Mutating a nanobody against an archaeal WGR domain protein

The target is a WGR domain-containing protein from a Thorarchaeota archaeon.

Target sequence: MGTNSKSTGQLIQVNPINGTQQFWNGELNGKSVTIHFGKVGTPGHRGSREFPSANAAEQFLALRVRQKLEEGYKPLPLRNNRR

Starting nanobody, numbered sequentially rather than by an antibody scheme: QVQLVESGGGLVQAGGSLRLSCAASGNISSLGIWGWYRQTPGSQRELVATIISSSSSGAGNTNYVDSVKGRFTISGDNAKNTVYLQMSSLKPEDTAVYYCNLVPIGRGPRLVQEYWGQGTQVTVSS

Co-folded model of the target and the binder:
Amino acid sequence: MGTNSKSTGQLIQVNPINGTQQFWNGELNGKSVTIHFGKVGTPGHRGSREFPSANAAEQFLALRVRQKLEEGYKPLPLRNNRR
Amino acid sequence: QVQLVESGGGLVQAGGSLRLSCAASGNISSLGIWGWYRQTPGSQRELVATIISSSSSGAGNTNYVDSVKGRFTISGDNAKNTVYLQMSSLKPEDTAVYYCNLVPIGRGPRLVQEYWGQGTQVTVSS
Repeated sequence: MGTNSKSTGQLIQVNPINGTQQFWNGELNGKSVTIHFGKVGTPGHRGSREFPSANAAEQFLALRVRQKLEEGYKPLPLRNNRR
Repeated sequence: QVQLVESGGGLVQAGGSLRLSCAASGNISSLGIWGWYRQTPGSQRELVATIISSSSSGAGNTNYVDSVKGRFTISGDNAKNTVYLQMSSLKPEDTAVYYCNLVPIGRGPRLVQEYWGQGTQVTVSS
């Protein structure tokens, strides 16, 4: 059985002071959200949380995505090189 | 395919008001993050305001850049897939092309896709 999880894709933020890049990725699998984040080029950190329902997991993910957009993270566009 | 169409821009004198609208067409989820951004020639696009569009969203699901707090209000109408930017006490420095942005959650080929409108010009004269 393959994975049925879906991913936000990477959100990238460039630190305006030192130019380092941070990544953030959210993954939704049913009632579970997994967050993977860190400095670009490192393994980063992963954490998972299970919610009472799939809708609760989706709402949590939406709040986190908004927070990252407000912090200056940008979703990477889909690169057409992957057709 | 999602298309965003902004409207409501134009020429207004300083101290005046405008209301921008951004309507989404196509298949979108009811959950998403809407944003208004603005850009002047030679500058980076600047975030102005965000709102989470959800039937469970309440007060506090909005944020604003400091330069517009108290003057601009972002709001949404989920039934029309539309968000608004009410702009009051406009200043010449608010002159810019205003862009609508939508990041839907839970629909499409991945959970987060970014959509942009074509922009609407706001010009504030002194």

Every structure and effect on binding described here is a prediction model's presumably sensible guess, and none has been measured.

The first trial makes two mutations in the nanobody, I33V in CDR1 and E114F in CDR3, and the modelled interaction gets stronger. Glutamate 114 rests only against the target's P75. The phenylalanine spreads across target residues S7 to G9 and P75 to P77, and its backbone hydrogen bonds to that of S7. A flat, nonpolar ring plausibly suits this surface of glycine, proline and leucine better than a charge does. The nanobody also shifts, with residue 33 trading the target's L69 for A62 while keeping V65 and R66. Either mutation could be responsible, and both go into the current lead.

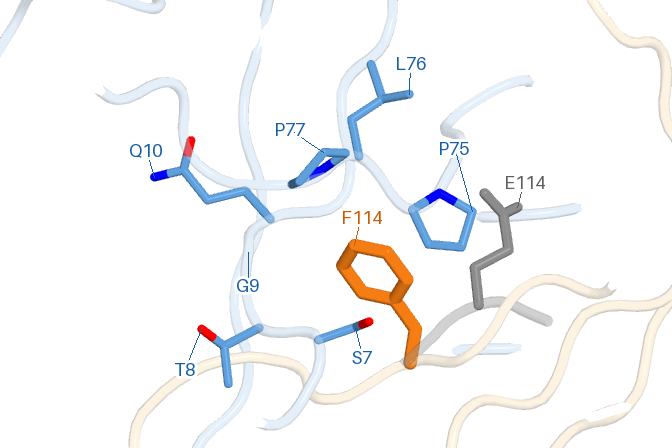
E114F, with the old side chain in gray, the new one in orange, and target residues including S7, G9, P75 and L76 in blue. Only one of the repeated predictions is pictured each time, with dashes for its possible hydrogen bonds; the text counts only contacts that most of the models share.

Trial 2 pairs S55Y in CDR2 with I105F in CDR3. By the model, this design is much less likely to bind. Residue 55 has no stable contact with the target in either form, and F105 meets the same target helix residues as the isoleucine: E58, L61 and A62. The ring may fit there less comfortably, but the contacts do not explain so large a drop.

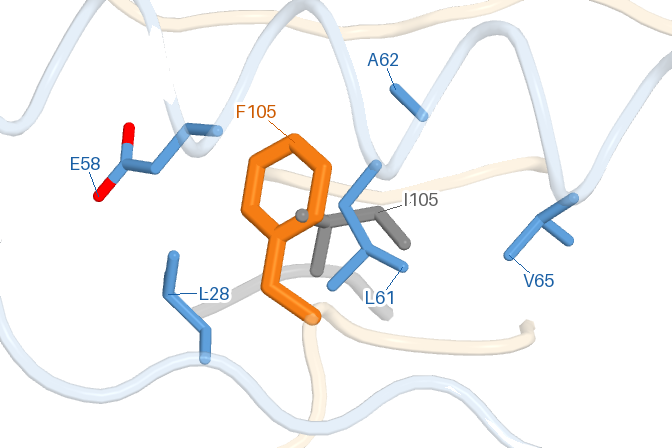
I105F beside target residues E58, L61, A62 and V65.

In trial 3, the neighboring CDR3 mutations L111G and V112L strengthen the modelled interaction. Valine 112 touches the target's L11 and makes a backbone hydrogen bond with G9. Leucine keeps L11, reaches W24, N25 and V65 as well, and bonds through its backbone to N25 instead. Its extra length seems to fill a largely hydrophobic spot where the target's strands meet its helix. Residue 111 gives up the target's L78 and, as glycine, only grazes N25 to E27. Both mutations join the current lead, with their separate shares unknown.

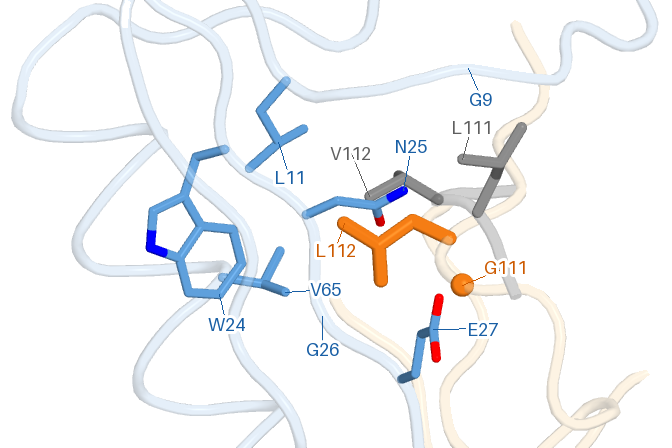
V112L and L111G, with target residues including L11, W24, N25 and V65.

Trial 4 brings I105Y and F114L to CDR3, and the modelled interaction becomes much weaker. Tyrosine 105 stays on the target's E58 and A62 but loses L61, and the nanobody's L31 comes off the same helix. Leucine 114 retains most of the phenylalanine's partners, although it now only hydrogen bonds to the target's S7 without packing against it. Both sites give something up, so neither can take all the blame.

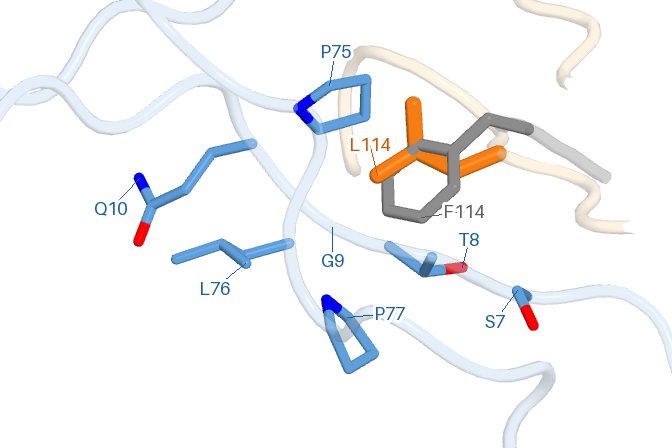
F114L among target residues S7, G9, P75 and L76.

Trial 5 is the single CDR3 mutation R110G, which leaves the modelled interaction about the same. The arginine only brushes the target's E27, and the glycine is just as marginal near N25 and E27. The long, charged side chain apparently contributes little, even with an acidic residue nearby. The current lead keeps R110.

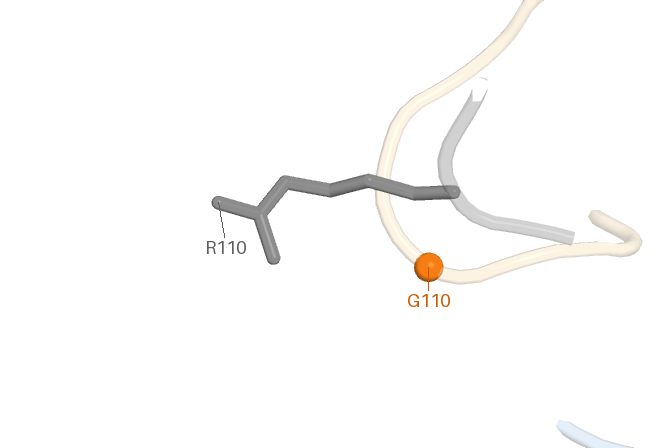
R110G, with no target residue near enough to be drawn.

With L112I in trial 6, the nanobody is less likely to bind, by the model. Isoleucine keeps the target's N25 and forms a backbone hydrogen bond with G9, but it loses L11, W24 and V65. Farther along, the nanobody's W116 loses its hydrogen bonds to the target's S5 and P75. Leucine and isoleucine are the same size, so shape is the likely cause. Isoleucine, like the original valine, branches right next to the backbone, and neither reaches the target's W24 or V65.

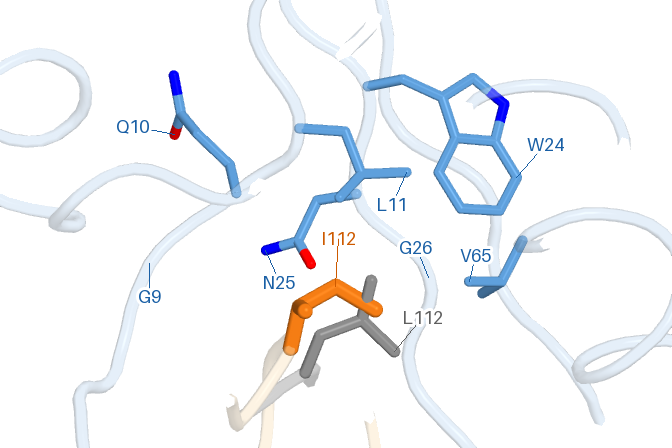
L112I near target residues G9, L11, W24, N25 and V65.

Trial 7 restores the starting glutamate with F114E, and the modelled interaction gets much weaker. Residue 114 is left with only the target's P75, having lost G9, L76 and all its contact with S7, including the backbone bond. The nanobody shifts, and its I105 and L112 part from the target's E58 and N25, respectively. Because this mutation comes alone, it shows that the current lead depends heavily on F114. The ring probably helps hold the CDR3 backbone alongside the target's strand.

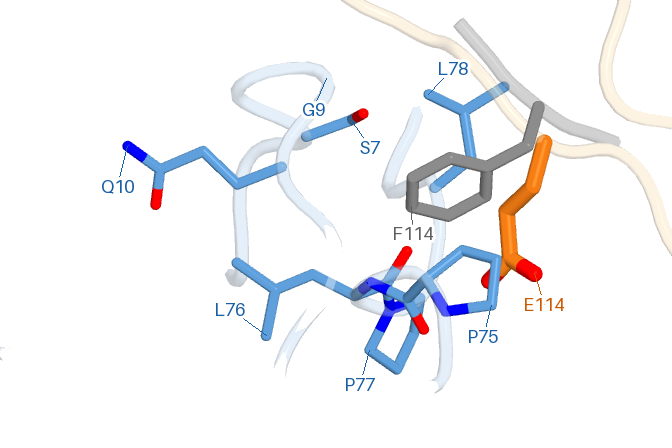
F114E with target residues S7, G9, P75 and L76.

Trial 8 places two positive charges in CDR3 through I105R and L112K. The model finds the result far less likely to bind. It cannot place the nanobody with any confidence, so there are no new contacts to read. In the current lead, I105 lies on the target's E58, L61 and A62, and L112 on L11, W24, N25 and V65. Burying a charge on either mostly nonpolar patch would presumably be costly.

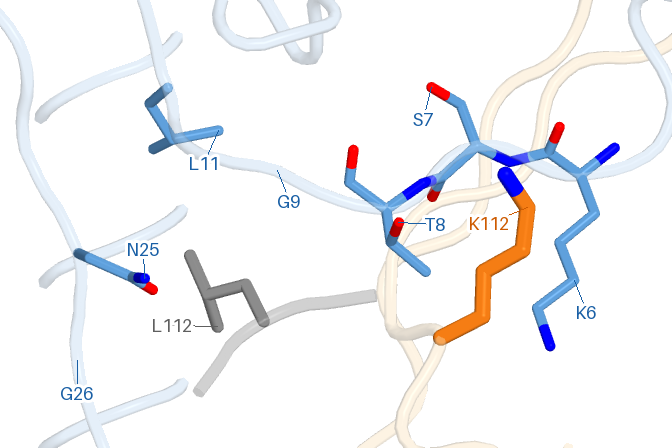
L112K, laid onto the earlier design's pose, with target residues including G9, L11 and N25.

Next, trial 9 combines V33Q in CDR1 with F114I in CDR3, weakening the modelled interaction greatly. Valine 33 sits on the target's A62, V65 and R66, whereas the longer, polar glutamine moves to L69 and hydrogen bonds to K74. The nanobody shifts, and its L31 leaves the helix. Isoleucine 114 keeps the backbone bond to the target's S7 and picks up Q10, but no longer packs against S7 or L76. Either mutation could drive the loss.

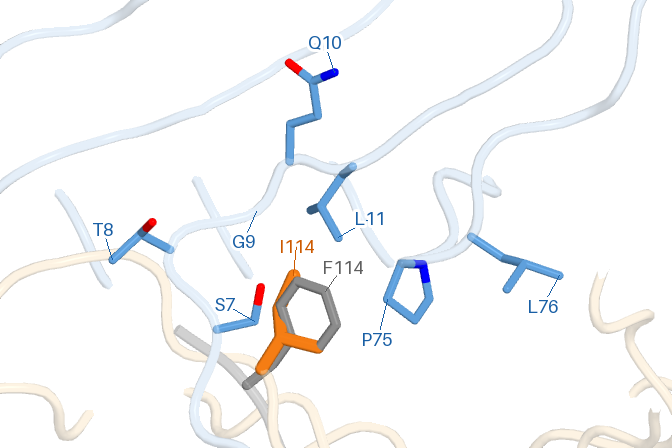
F114I beside target residues S7, G9, Q10 and P75.

Trial 10 changes the start of CDR3 with N101S and V103I, and by the model the design is about as likely to bind as before. Serine 101 loses the asparagine's contact with the target's P75. Isoleucine 103 keeps the target's V65 and adds L69, while the nanobody's F114 gains the target's Q10 and L11. A loss and a gain may be cancelling out, and the current lead stays as it is.

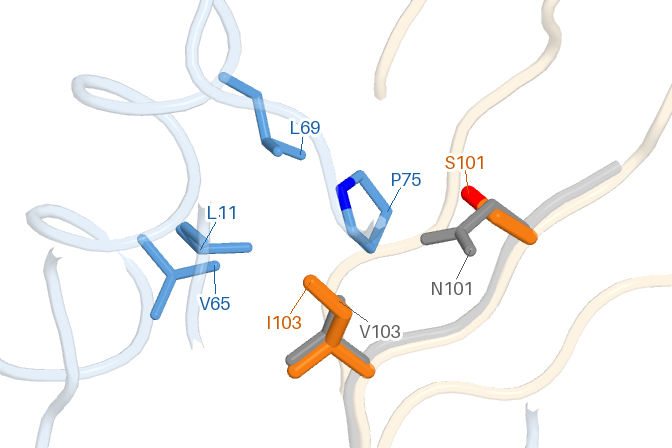
V103I and N101S with target residues L11, V65, L69 and P75.

Trial 11 returns two CDR3 positions to their starting residues, through G111L and F114E. Binding becomes much less likely, by the model, which finds no reliable arrangement for the complex. Glycine 111 has little contact to lose, while F114 spans the target's S7, G9, P75 and L76. Since F114E alone does great harm in trial 7, it could account for this result without any help from G111L.

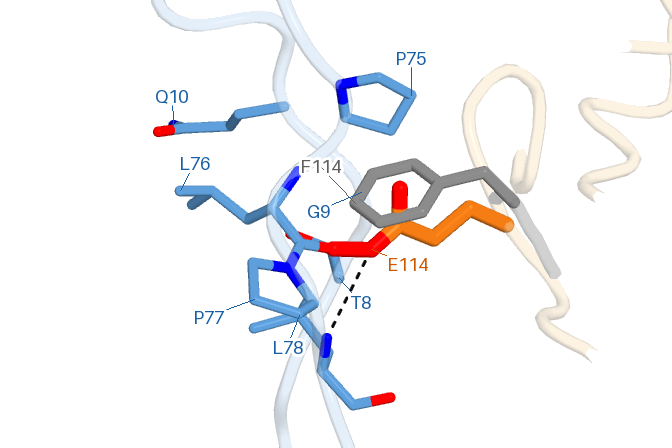
F114E near target residues T8, G9, P75 and L76.

In trial 12, L31Y in CDR1 and F114Q in CDR3 make the modelled interaction far weaker. Leucine 31 lies against the target's E58, Q59 and A62, but the tyrosine finds no lasting contact. Glutamine 114 keeps the target's P75 and hydrogen bonds to the backbone of L76, yet loses S7 and G9, and the nanobody's W116 loses its backbone bond to the target's S5. The resemblance to glutamate suggests that even an uncharged polar residue is a poor substitute for the ring, though L31Y may share the blame.

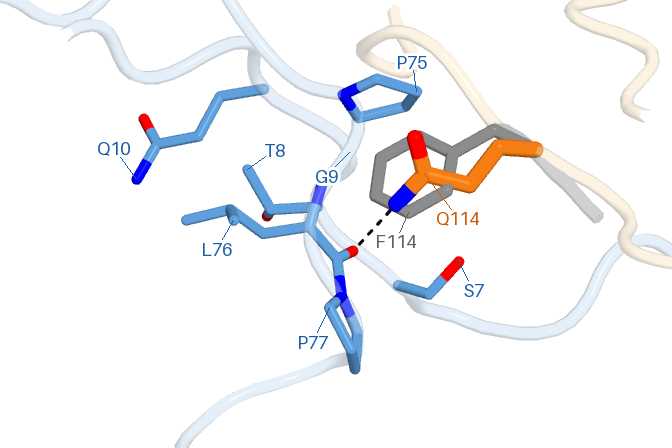
F114Q among target residues S7, G9, P75 and L76.

Trial 13 moves to CDR2 with T50V and I52F, and the modelled interaction weakens. Valine 50 settles against the target's R66, which the threonine only skims. Phenylalanine 52, however, touches just A62 on the target helix, where isoleucine covers A62, L63 and R66. The rigid ring may follow this surface less well, a reminder that a larger side chain need not make more contact. The two mutations' effects cannot be separated here.

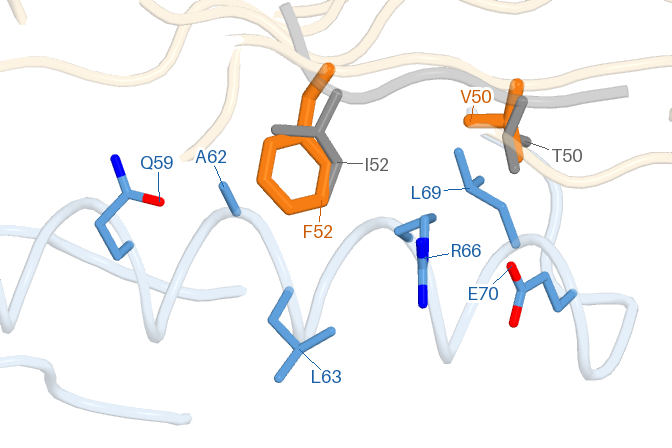
I52F and T50V along target residues A62, L63, R66 and L69.

Trial 14 tests V33I in CDR1 with N101Y in CDR3, giving a design that the model finds much less likely to bind. Residue 33 keeps the same partners on the target helix. Tyrosine 101 lands on the target's L69 in place of P75, the nanobody's L112 loses the target's L11 and W24, and framework residue R45 loses its hydrogen bond to the target's K74. The bulky tyrosine may be disturbing the packing around it, although V33I cannot be ruled out.

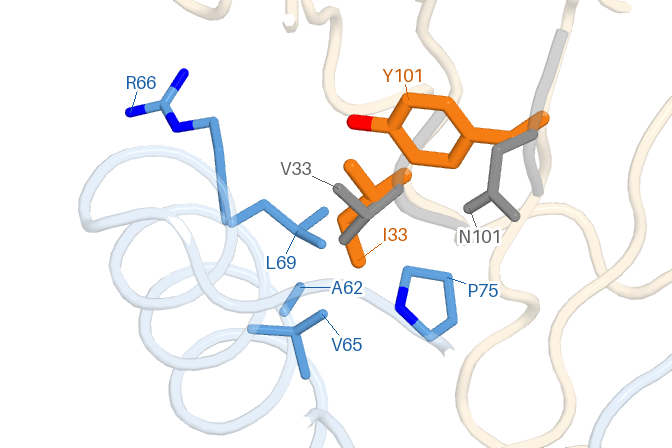
V33I and N101Y with target residues A62, V65, R66, L69 and P75.

Trial 15 makes V103I on its own, and the modelled interaction gets stronger. Valine touches only the target's V65. With one more carbon, isoleucine also reaches L69 and P75, linking the target's helix to the loop after it. The nanobody's F114 gains the target's Q10 and L11, and its N61 makes a backbone hydrogen bond to the target's R66. V103I joins the current lead, and the comparison with trial 10 suggests that N101S cancels its benefit there.

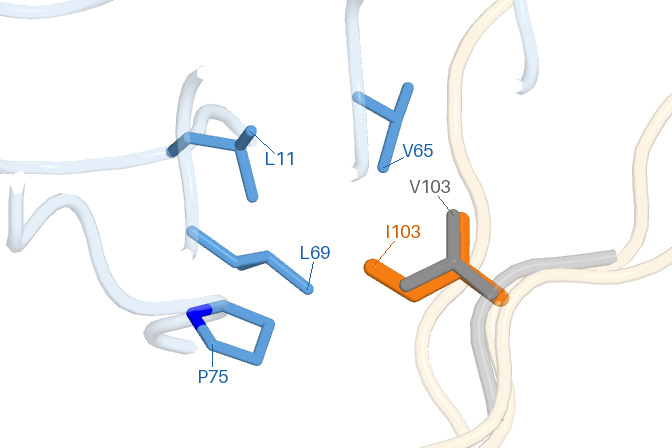
V103I with target residues L11, V65, L69 and P75.

Trial 16 introduces T50Y in CDR2 and I105P in CDR3. By the model, the nanobody is far less likely to bind, and no trustworthy pose emerges. Both original residues lie on the target helix, T50 against R66 and I105 against E58, L61 and A62. Tyrosine could crowd the first site and proline could bend CDR3 away from the second, but without new contacts these remain guesses.

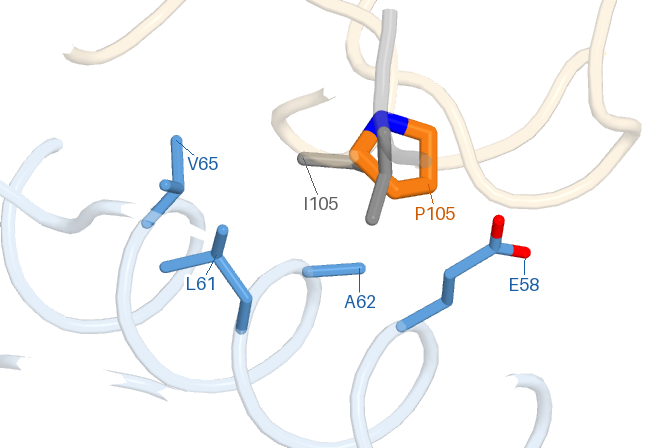
I105P beside target residues E58, L61, A62 and V65.

The best design overall is the one from trial 15, which carries I33V, V103I, L111G, V112L and E114F. By the model, it is much more likely to bind than the starting nanobody, and its interface is predicted with confidence.

Final sequence: QVQLVESGGGLVQAGGSLRLSCAASGNISSLGVWGWYRQTPGSQRELVATIISSSSSGAGNTNYVDSVKGRFTISGDNAKNTVYLQMSSLKPEDTAVYYCNLIPIGRGPRGLQFYWGQGTQVTVSS

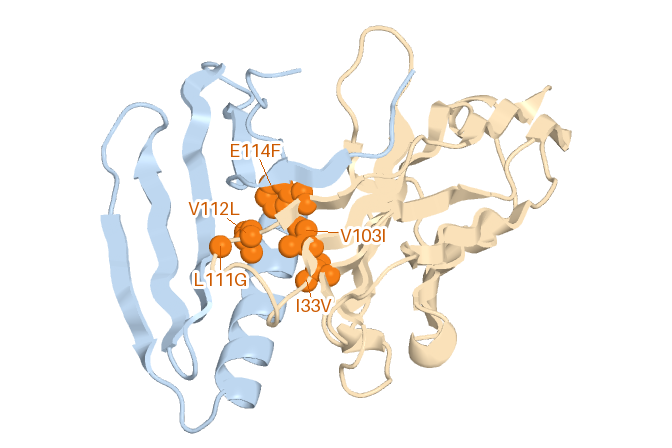
The whole final complex, with the target in pale blue, the nanobody in pale orange, and side chains that differ from the start as orange spheres.

For this target, the predictions favor nonpolar side chains of the right shape in CDR3. The clearest case is phenylalanine at 114, covering the target's G9 to L11, P75 and L76 while its backbone pairs with S7. Leucine at 112 reaches the target's L11, W24 and V65 better than isoleucine does. At 103, isoleucine does better than valine, spanning the target's V65, L69 and P75, with asparagine best kept at 101.

Along the target helix from E58 to R66, the predictions favor the nanobody's aliphatic L31, V33, I52 and I105. Every design that puts an aromatic, polar, charged or proline residue at one of these positions fares worse, though each carries a second mutation too. The framework also takes part, including a salt bridge from E46 to the target's K74 and hydrogen bonds from W116 to the target's S5 and P75, while the side chain at 110 appears dispensable. The things to avoid are, most clearly, glutamate at 114 and isoleucine at 112, and more tentatively any other loss of the ring at 114, charges at 105 or 112, and aromatic bulk against the helix.